# Mutating an antibody against a DUF2147 protein

The target is a DUF2147 domain-containing protein from Hyphomicrobiales: MVWKILSSLIFAGALVTPAFSQTQLMPLAQQAVGVWADENGDSNIKIAPCGQALCGSVVWLKAPTDDAGRPKTDVKNPDKTLRNRPVLGLKIIAGLKFDADNASLKGKVYNADDGKVYDLYLRPAGRTMEVEGCLLQILCDTQTWTRVR

The starting antibody Fv, with heavy (HC) and light (LC) chains each numbered sequentially: VH: EVQLQESGPSLVKPSQTLSLTCSVTGDSDTDDSWSWIRKFPGNKLEYMGYIASNGETGYHPSLKSRISITRDTSKNQYYLQLNSVTTEDTATYYCARDNLAYWGQGTSVTVSS VL: DIVLTQSPATLSVTPGDSVSLSCRASQSIGSQLHWYQQKSHESPRLLIKYVYVLVSGIPSRFSGSGSGTDFTLSINSVETEDFGMYFCQQRYNLLPTFGGGTKLEIK

This is the structural model for those sequences.
Amino acid sequence: MVWKILSSLIFAGALVTPAFSQTQLMPLAQQAVGVWADENGDSNIKIAPCGQALCGSVVWLKAPTDDAGRPKTDVKNPDKTLRNRPVLGLKIIAGLKFDADNASLKGKVYNADDGKVYDLYLRPAGRTMEVEGCLLQILCDTQTWTRVR
Amino acid sequence: EVQLQESGPSLVKPSQTLSLTCSVTGDSDTDDSWSWIRKFPGNKLEYMGYIASNGETGYHPSLKSRISITRDTSKNQYYLQLNSVTTEDTATYYCARDNLAYWGQGTSVTVSS
Amino acid sequence: DIVLTQSPATLSVTPGDSVSLSCRASQSIGSQLHWYQQKSHESPRLLIKYVYVLVSGIPSRFSGSGSGTDFTLSINSVETEDFGMYFCQQRYNLLPTFGGGTKLEIK
């Protein structure tokens, strides 16, 4: 997991966020379902229904193993008993539901790179998706994910 | 329903410390973050910094050496201290909550001898 | 820092005119662009968030458009209560910045 909030110069790309229209009244949930590559191409995240919400799991890593050839594990987790779980397959996004006030799906994301949970806002737009992560409501950063399928 | 009011001196001498208070009335959520913003003559707005719900602070790089944002949650008050002021610190000062969604009325501060 | 450039600096109109106010960002900020109104002797008032989302209680004659680097606030049929300053603001990264403002004034 290489999604970094506070340390990146955001190269958001030149992608245009589409205007909302009658044809874009489809639920944001339907638009968000699928497999997405993160901004740097280091991971793919599958977003799918889970109960009354959407969830997201790591389904691909560019570098899936550590220097010893073993699967990368959740080594930064504040719960020491969870640190040996693999990052590949990890459910990192939970509770995604429509949030009209932010024109988004809103939920939580776990960032294995720092062991922290962020507020997550997703704004899908066809083949791209704006991904905003916030810590403490004020420490926010934005990425653009690209649809894989 | 939440009201924000800035208060403090309207005139401060150069080299002194500017101290402002943001008083919050009405029911407020302690999970909110609070910010200070100033508006210079000529309408230029500058974000000064924040205090988050856990007490963590962050400051504009140009102010980092002389700014302090603190709070007293028992009084529902948020404070700005700006040390070693100059005439360039003359501005209207605002507090704001909820990621800049709600602003106070502002308080005008002149730094002059 | 992300610089926001607003134009024009002043826009003189007659009530009933429709107007557009421009905000240009120095880099792409996606949809992280918000609009404020500040009337004389009042606090800033959030009008629109995330480019398009009209805040509850704001009249429908206000609308927003744009993405990436170029953004527009539109007022359809300006009313006398609309005169004042308009600021764009971004929070794409950790340091929010504001545009220099557009003064909307009566001709």

None of these antibodies has been made or tested, so all structures and outcomes are computed predictions.

## Step 1

The starting design, our first template, receives aspartate in place of HC Asn54, asparagine in place of LC Tyr52 and arginine in place of LC Leu94. The old residues pack against target Leu136, Phe20 and Leu139, respectively.

The combination is predicted to be neutral, and the template stays. Asp54 keeps its contact, Arg94 adds a salt bridge to target Asp141, and Asn52 loses Phe20. Gains and losses may cancel.

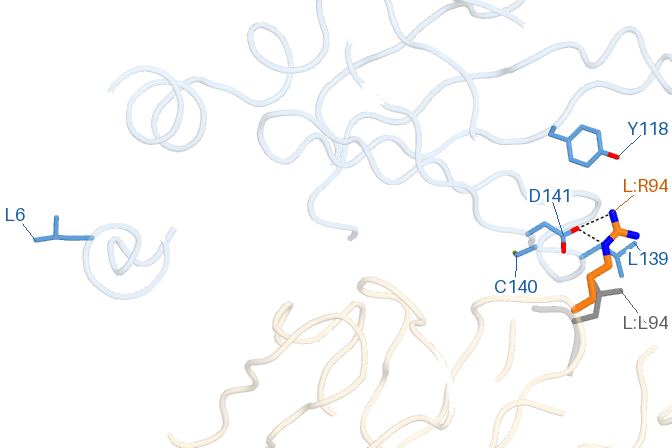
Arginine (orange) in place of LC Leu94 (gray), with target residues, including Leu139 and Asp141, in blue. Here and below, any dashes link polar atoms that lie close in one sampled model; only those that persist from model to model count as bonds in the text.

## Step 2

Tyrosine goes in place of HC Asp31, and arginine in place of both LC Gly30 and LC Tyr50. Asp31 and Gly30 graze target Gln137 and Glu130, while Tyr50 lies against target Asn102 and Arg123 and hydrogen-bonds to Glu132.

A large predicted loss rules these out, with no reliable pose to inspect. Trading an aromatic ring for a positive charge beside target Arg123 is one possible cause.

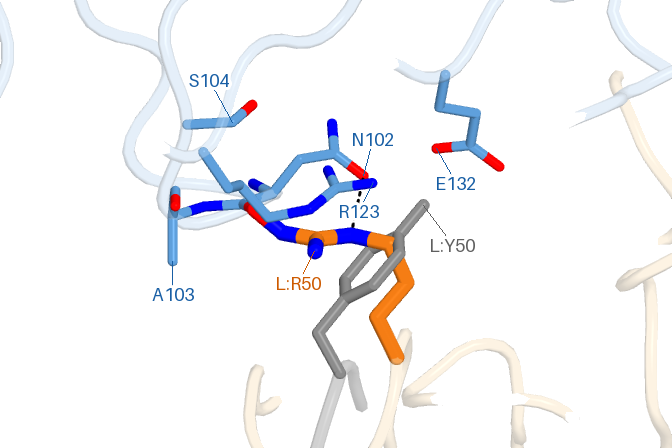
Arginine in place of LC Tyr50, near target Asn102, Arg123 and Glu132.

## Step 3

The only mutation is serine in place of HC Asp31, which brushes target Gln137.

It is predicted to be neutral and is not adopted. Serine makes the same marginal contact, suggesting that the negative charge matters little here.

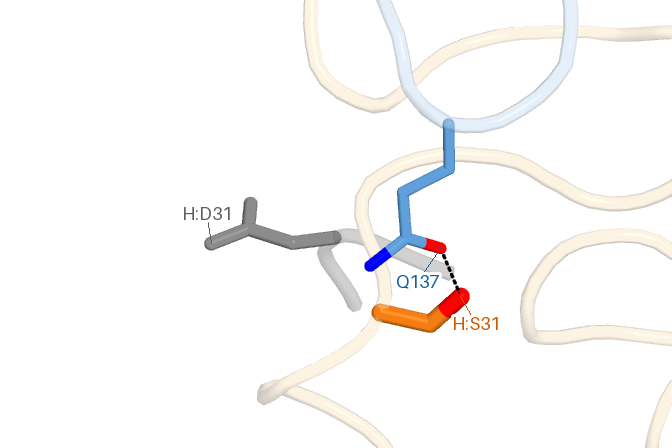
Serine in place of HC Asp31, beside target Gln137.

## Step 4

This step puts lysine in place of HC Tyr50, asparagine in place of HC Ser53 and glutamine in place of LC Tyr50. The HC tyrosine covers target Ile138 and Leu139, Ser53 skims Leu136, and the LC tyrosine meets Asn102, Arg123 and Glu132.

The set is predicted to be strongly deleterious and is dropped. The pose becomes uncertain, plausibly because flexible polar side chains cannot replace the broad packing surfaces of the rings.

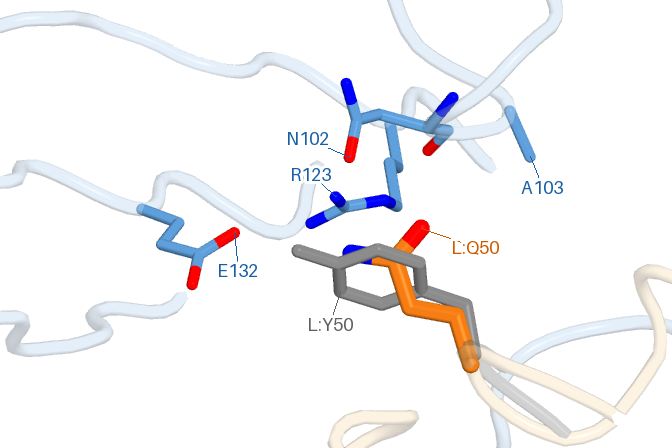
Glutamine in place of LC Tyr50, overlaid on the earlier pose near target Asn102, Arg123 and Glu132.

## Step 5

Next comes alanine in place of HC Ser35, a CDR-H1 residue just within reach of target Ile138.

The predicted loss is large, no dependable pose emerges, and serine stays. So faint a contact does not explain this; the hydroxyl may support the antibody's own structure.

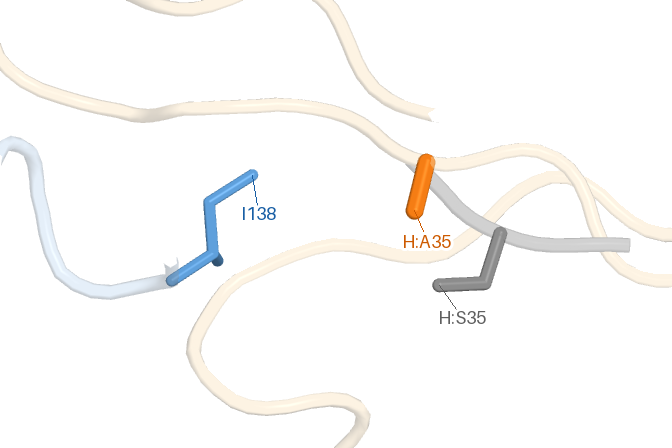
Alanine in place of HC Ser35, near target Ile138.

## Step 6

The LC takes alanine in place of Val53, lysine in place of Tyr92 and isoleucine in place of Pro96. Val53 grazes target Ala100, Asp101 and Ala103, Tyr92 rests on target Ile10 and Thr142, and Pro96 has no lasting contact.

Together they are predicted to be beneficial and become the template. Ala53 settles against target Ala103, and LC Lys49 trades packing on Asp101 for a hydrogen bond to Asn102. Lys92 only skims the target, and Ile96 stays clear. The smaller residue at 53 may let CDR-L2 sit closer, though its effect is not isolated.

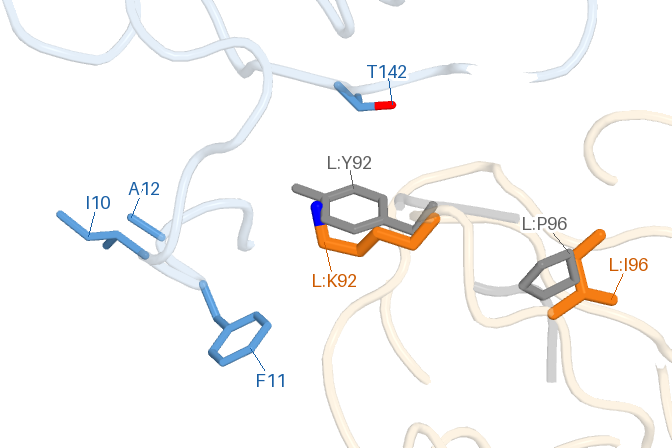
Lysine in place of LC Tyr92 and isoleucine in place of LC Pro96, with target Ile10 and Thr142.

## Step 7

In CDR-L3, leucine goes in place of LC Arg91, which packs against target Cys140.

This is predicted to be highly deleterious, leaving no trustworthy pose, so arginine remains. Target Glu132 lies nearby, and a long, positive side chain probably suits that acidic neighborhood better than leucine.

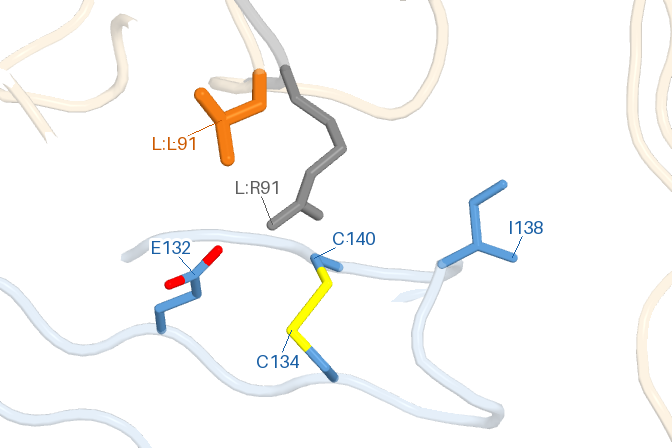
Leucine in place of LC Arg91, near target Glu132 and Cys140.

## Step 8

CDR-H2 receives serine in place of HC Asn54, which leans on Leu136 in a target loop.

The result is a large predicted loss, and the template holds. Serine hardly reaches Leu136, and HC Ser33 loses its packing on target Ile138, although new contacts form elsewhere. Since the similarly sized aspartate kept the Leu136 contact in step 1, side-chain reach may be what counts.

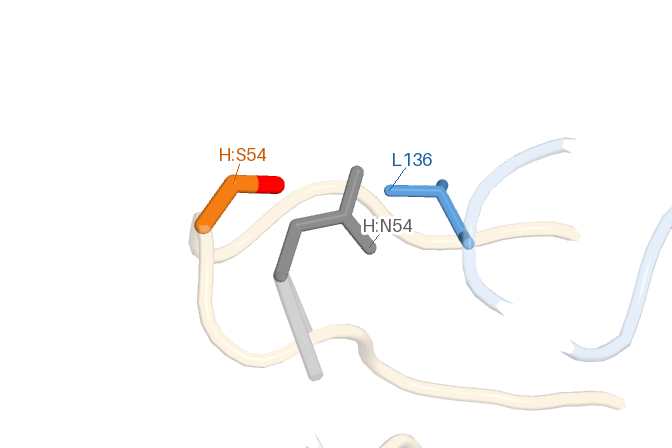
Serine in place of HC Asn54, beside target Leu136.

## Step 9

CDR-H3 gets glycine in place of HC Asp98, glutamine in place of HC Asn99 and glycine in place of HC Leu100. Asp98 hydrogen-bonds to target Gln137, Asn99 lightly touches Gln137 and Ile138, and Leu100 makes no steady contact.

A predicted gain makes this the new template. The pose shifts: Gln99 packs on target Ile138 and LC Lys92 hydrogen-bonds to target Thr142, while the bonds from Asp98, LC Lys49 and LC Tyr50 disappear. The glycines may give the longer glutamine room to reach Ile138, but the credit is shared.

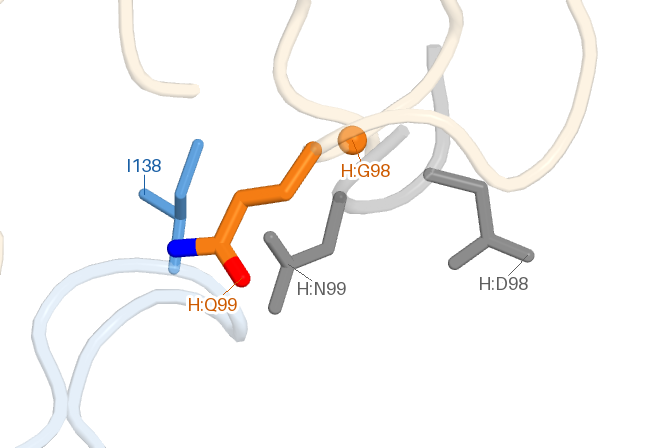
Glutamine in place of HC Asn99 and glycine in place of HC Asp98 near target Ile138, with the old binder overlaid on the new pose.

## Step 10

Here phenylalanine stands in place of LC Leu94, which packs on Leu139 in a target strand.

The swap is predicted to be deleterious and is discarded. Phe94 holds no steady contact. Both residues are hydrophobic, so the rigid ring may simply be harder to accommodate.

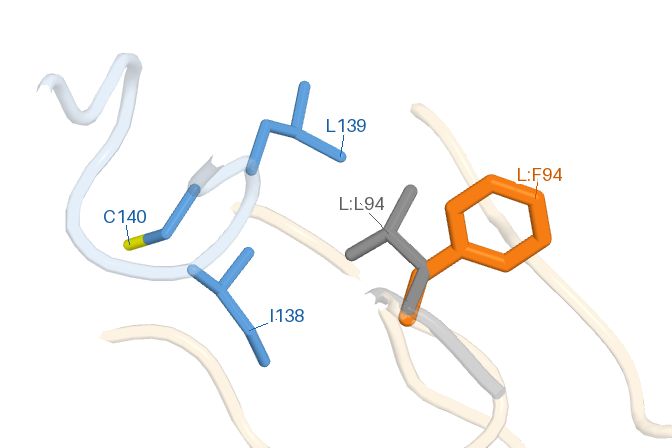
Phenylalanine in place of LC Leu94, near target Leu139.

## Step 11

Phenylalanine in place of LC Leu94 returns, with tyrosine in place of HC Ser53 and glutamine in place of LC Leu95. Leu94 contacts target Leu139, Ser53 grazes Leu136, and Leu95 has no stable target partner.

Again there is a predicted loss, and the template stands. In a shifted pose, Phe94 packs along target Leu139 to Asp141 and forms a backbone hydrogen bond with Cys140, while Tyr53 meets Leu136. However, HC Ser33 and Asn54 lose their packing, so fitting the rings may cost established contacts.

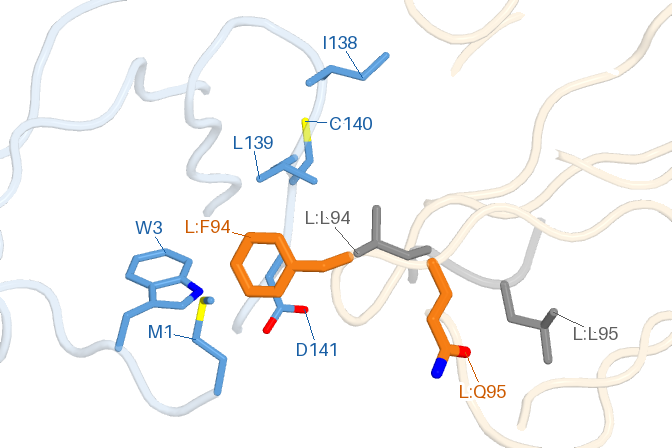
Phenylalanine in place of LC Leu94 and glutamine in place of LC Leu95, with target Leu139, Cys140 and Asp141.

## Step 12

Threonine goes in place of both HC Ser53 and LC Tyr50, with lysine in place of LC Leu94. Ser53 brushes target Leu136, Tyr50 rests on Asn102 and Arg123, and Leu94 on Leu139.

Predicted to be strongly deleterious, the variant has no convincing pose and is set aside. Every replacement of LC Tyr50 so far has ended this way, which implicates the ring, although other mutations always came along.

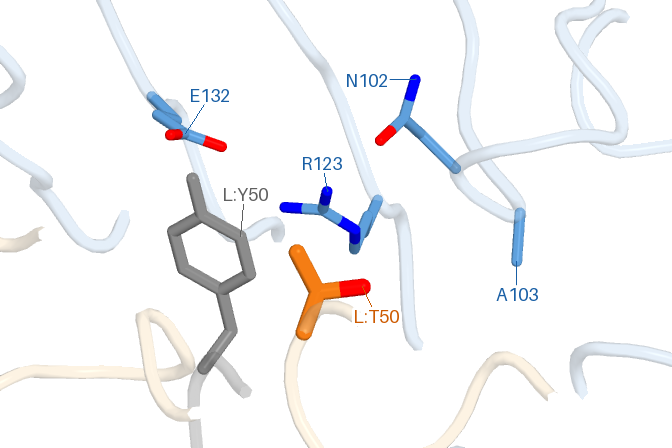
Threonine in place of LC Tyr50, near target Asn102 and Arg123.

## Step 13

Glutamine in place of LC Leu95 is now tried alone, at a position without steady target contact.

The prediction is a loss, so leucine stays. Gln95 also stays clear of the target, but LC Arg91 loses a salt bridge to target Glu132, which hydrogen-bonds to LC Tyr50 instead. Leu95 may help shape CDR-L3 and so position Arg91.

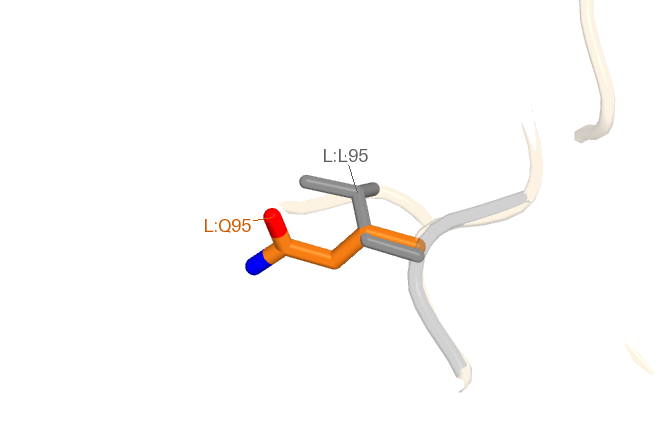
Glutamine in place of LC Leu95, with no target residue close enough to show.

## Step 14

The mutations are lysine in place of HC Asp31, phenylalanine in place of LC Tyr52 and glutamine in place of LC Leu94. Asp31 skims target Gln137, Tyr52 has no steady contact in this template, and Leu94 packs on target Leu139.

The trio is predicted to be deleterious and is not kept. Lys31 and Gln94 retain the old contacts, and Phe52 gains target Ala103. Yet the salt bridge from LC Arg91 to target Glu132 vanishes again, perhaps outweighing the added packing.

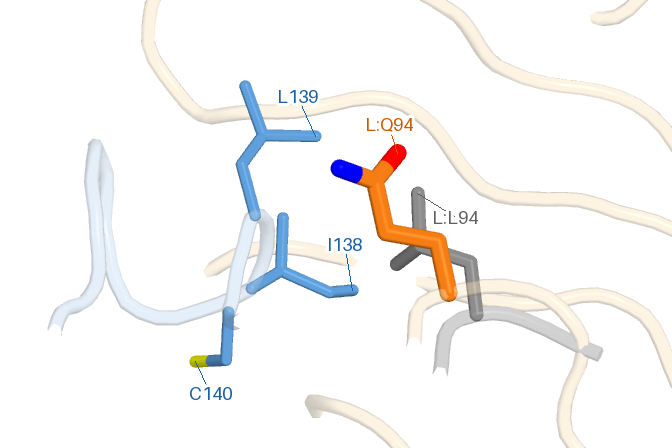
Glutamine in place of LC Leu94, beside target Leu139.

## Step 15

CDR-H1 takes alanine in place of HC Ser33, which sits against target Ile138.

This is predicted to be beneficial and joins the template. Ala33 keeps the packing, and LC Lys49 regains its hydrogen bond to target Asn102. A methyl group likely suits the nonpolar isoleucine better than a hydroxyl does.

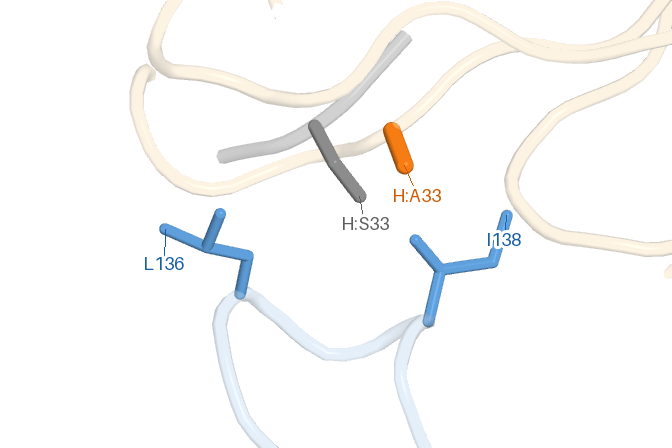
Alanine in place of HC Ser33, near target Leu136 and Ile138.

## Step 16

Serine returns in place of HC Ala33, alongside tyrosine in place of HC Ser53 and phenylalanine in place of LC Leu94. The outgoing residues pack on target Ile138, graze Leu136 and pack on Leu139, respectively.

A large predicted loss leaves the template unchanged. All of these positions contact the target, and Ser33 hydrogen-bonds to the Leu136 backbone, but HC Tyr50 loses target Leu139 and HC Asp31 loses its backbone bond to Gln137. The added rings may crowd this patch, and serine at 33 and phenylalanine at 94 are each disfavored in single comparisons.

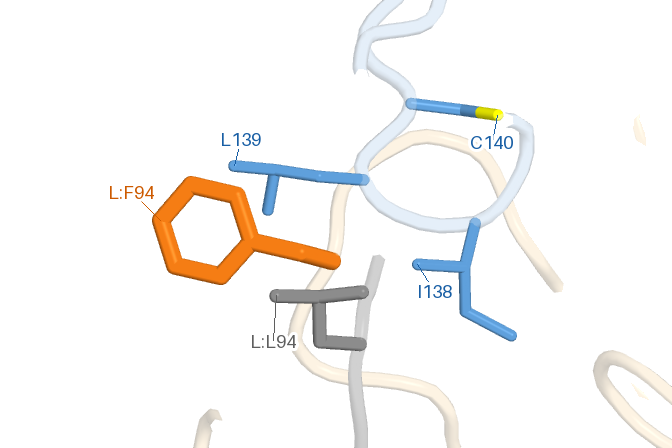
Phenylalanine in place of LC Leu94, near target Ile138, Leu139 and Cys140.

## What the target wants

The best design, from step 15, carries the mutations of steps 6, 9 and 15: VH: EVQLQESGPSLVKPSQTLSLTCSVTGDSDTDDAWSWIRKFPGNKLEYMGYIASNGETGYHPSLKSRISITRDTSKNQYYLQLNSVTTEDTATYYCARGQGAYWGQGTSVTVSS VL: DIVLTQSPATLSVTPGDSVSLSCRASQSIGSQLHWYQQKSHESPRLLIKYVYALVSGIPSRFSGSGSGTDFTLSINSVETEDFGMYFCQQRKNLLITFGGGTKLEIK

It shows a large predicted gain over the start, with a confidently modelled interface.

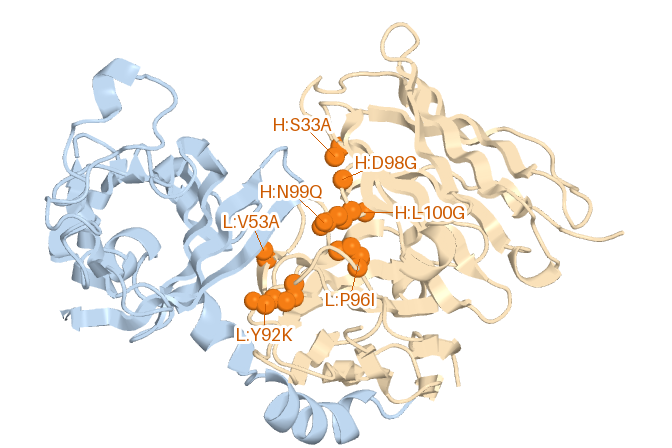
The final complex, with the target pale blue, the antibody pale orange and the mutated side chains as orange spheres.

The predictions favor close packing around the target's hydrophobic Leu136, Ile138 and Leu139. That means a small nonpolar residue at HC 33, tyrosine at HC 50, asparagine's reach at HC 54 and leucine at LC 94. HC Gln99, introduced with its flanking glycines, adds packing on Ile138.

The polar side favors complementary partners: LC Ser31 and Gln32 hydrogen-bonding to target Glu130, LC Arg91 pairing with Glu132, and LC Lys49 and Lys92 bonding to Asn102 and Thr142. An aromatic ring at LC 50, against target Asn102 and Arg123, also appears important.

The predictions argue against phenylalanine at LC 94, serine at HC 54 and leucine at LC 91. They also favor keeping HC Ser35 and LC Leu95, where mutations bring predicted losses despite little or no direct contact with the target.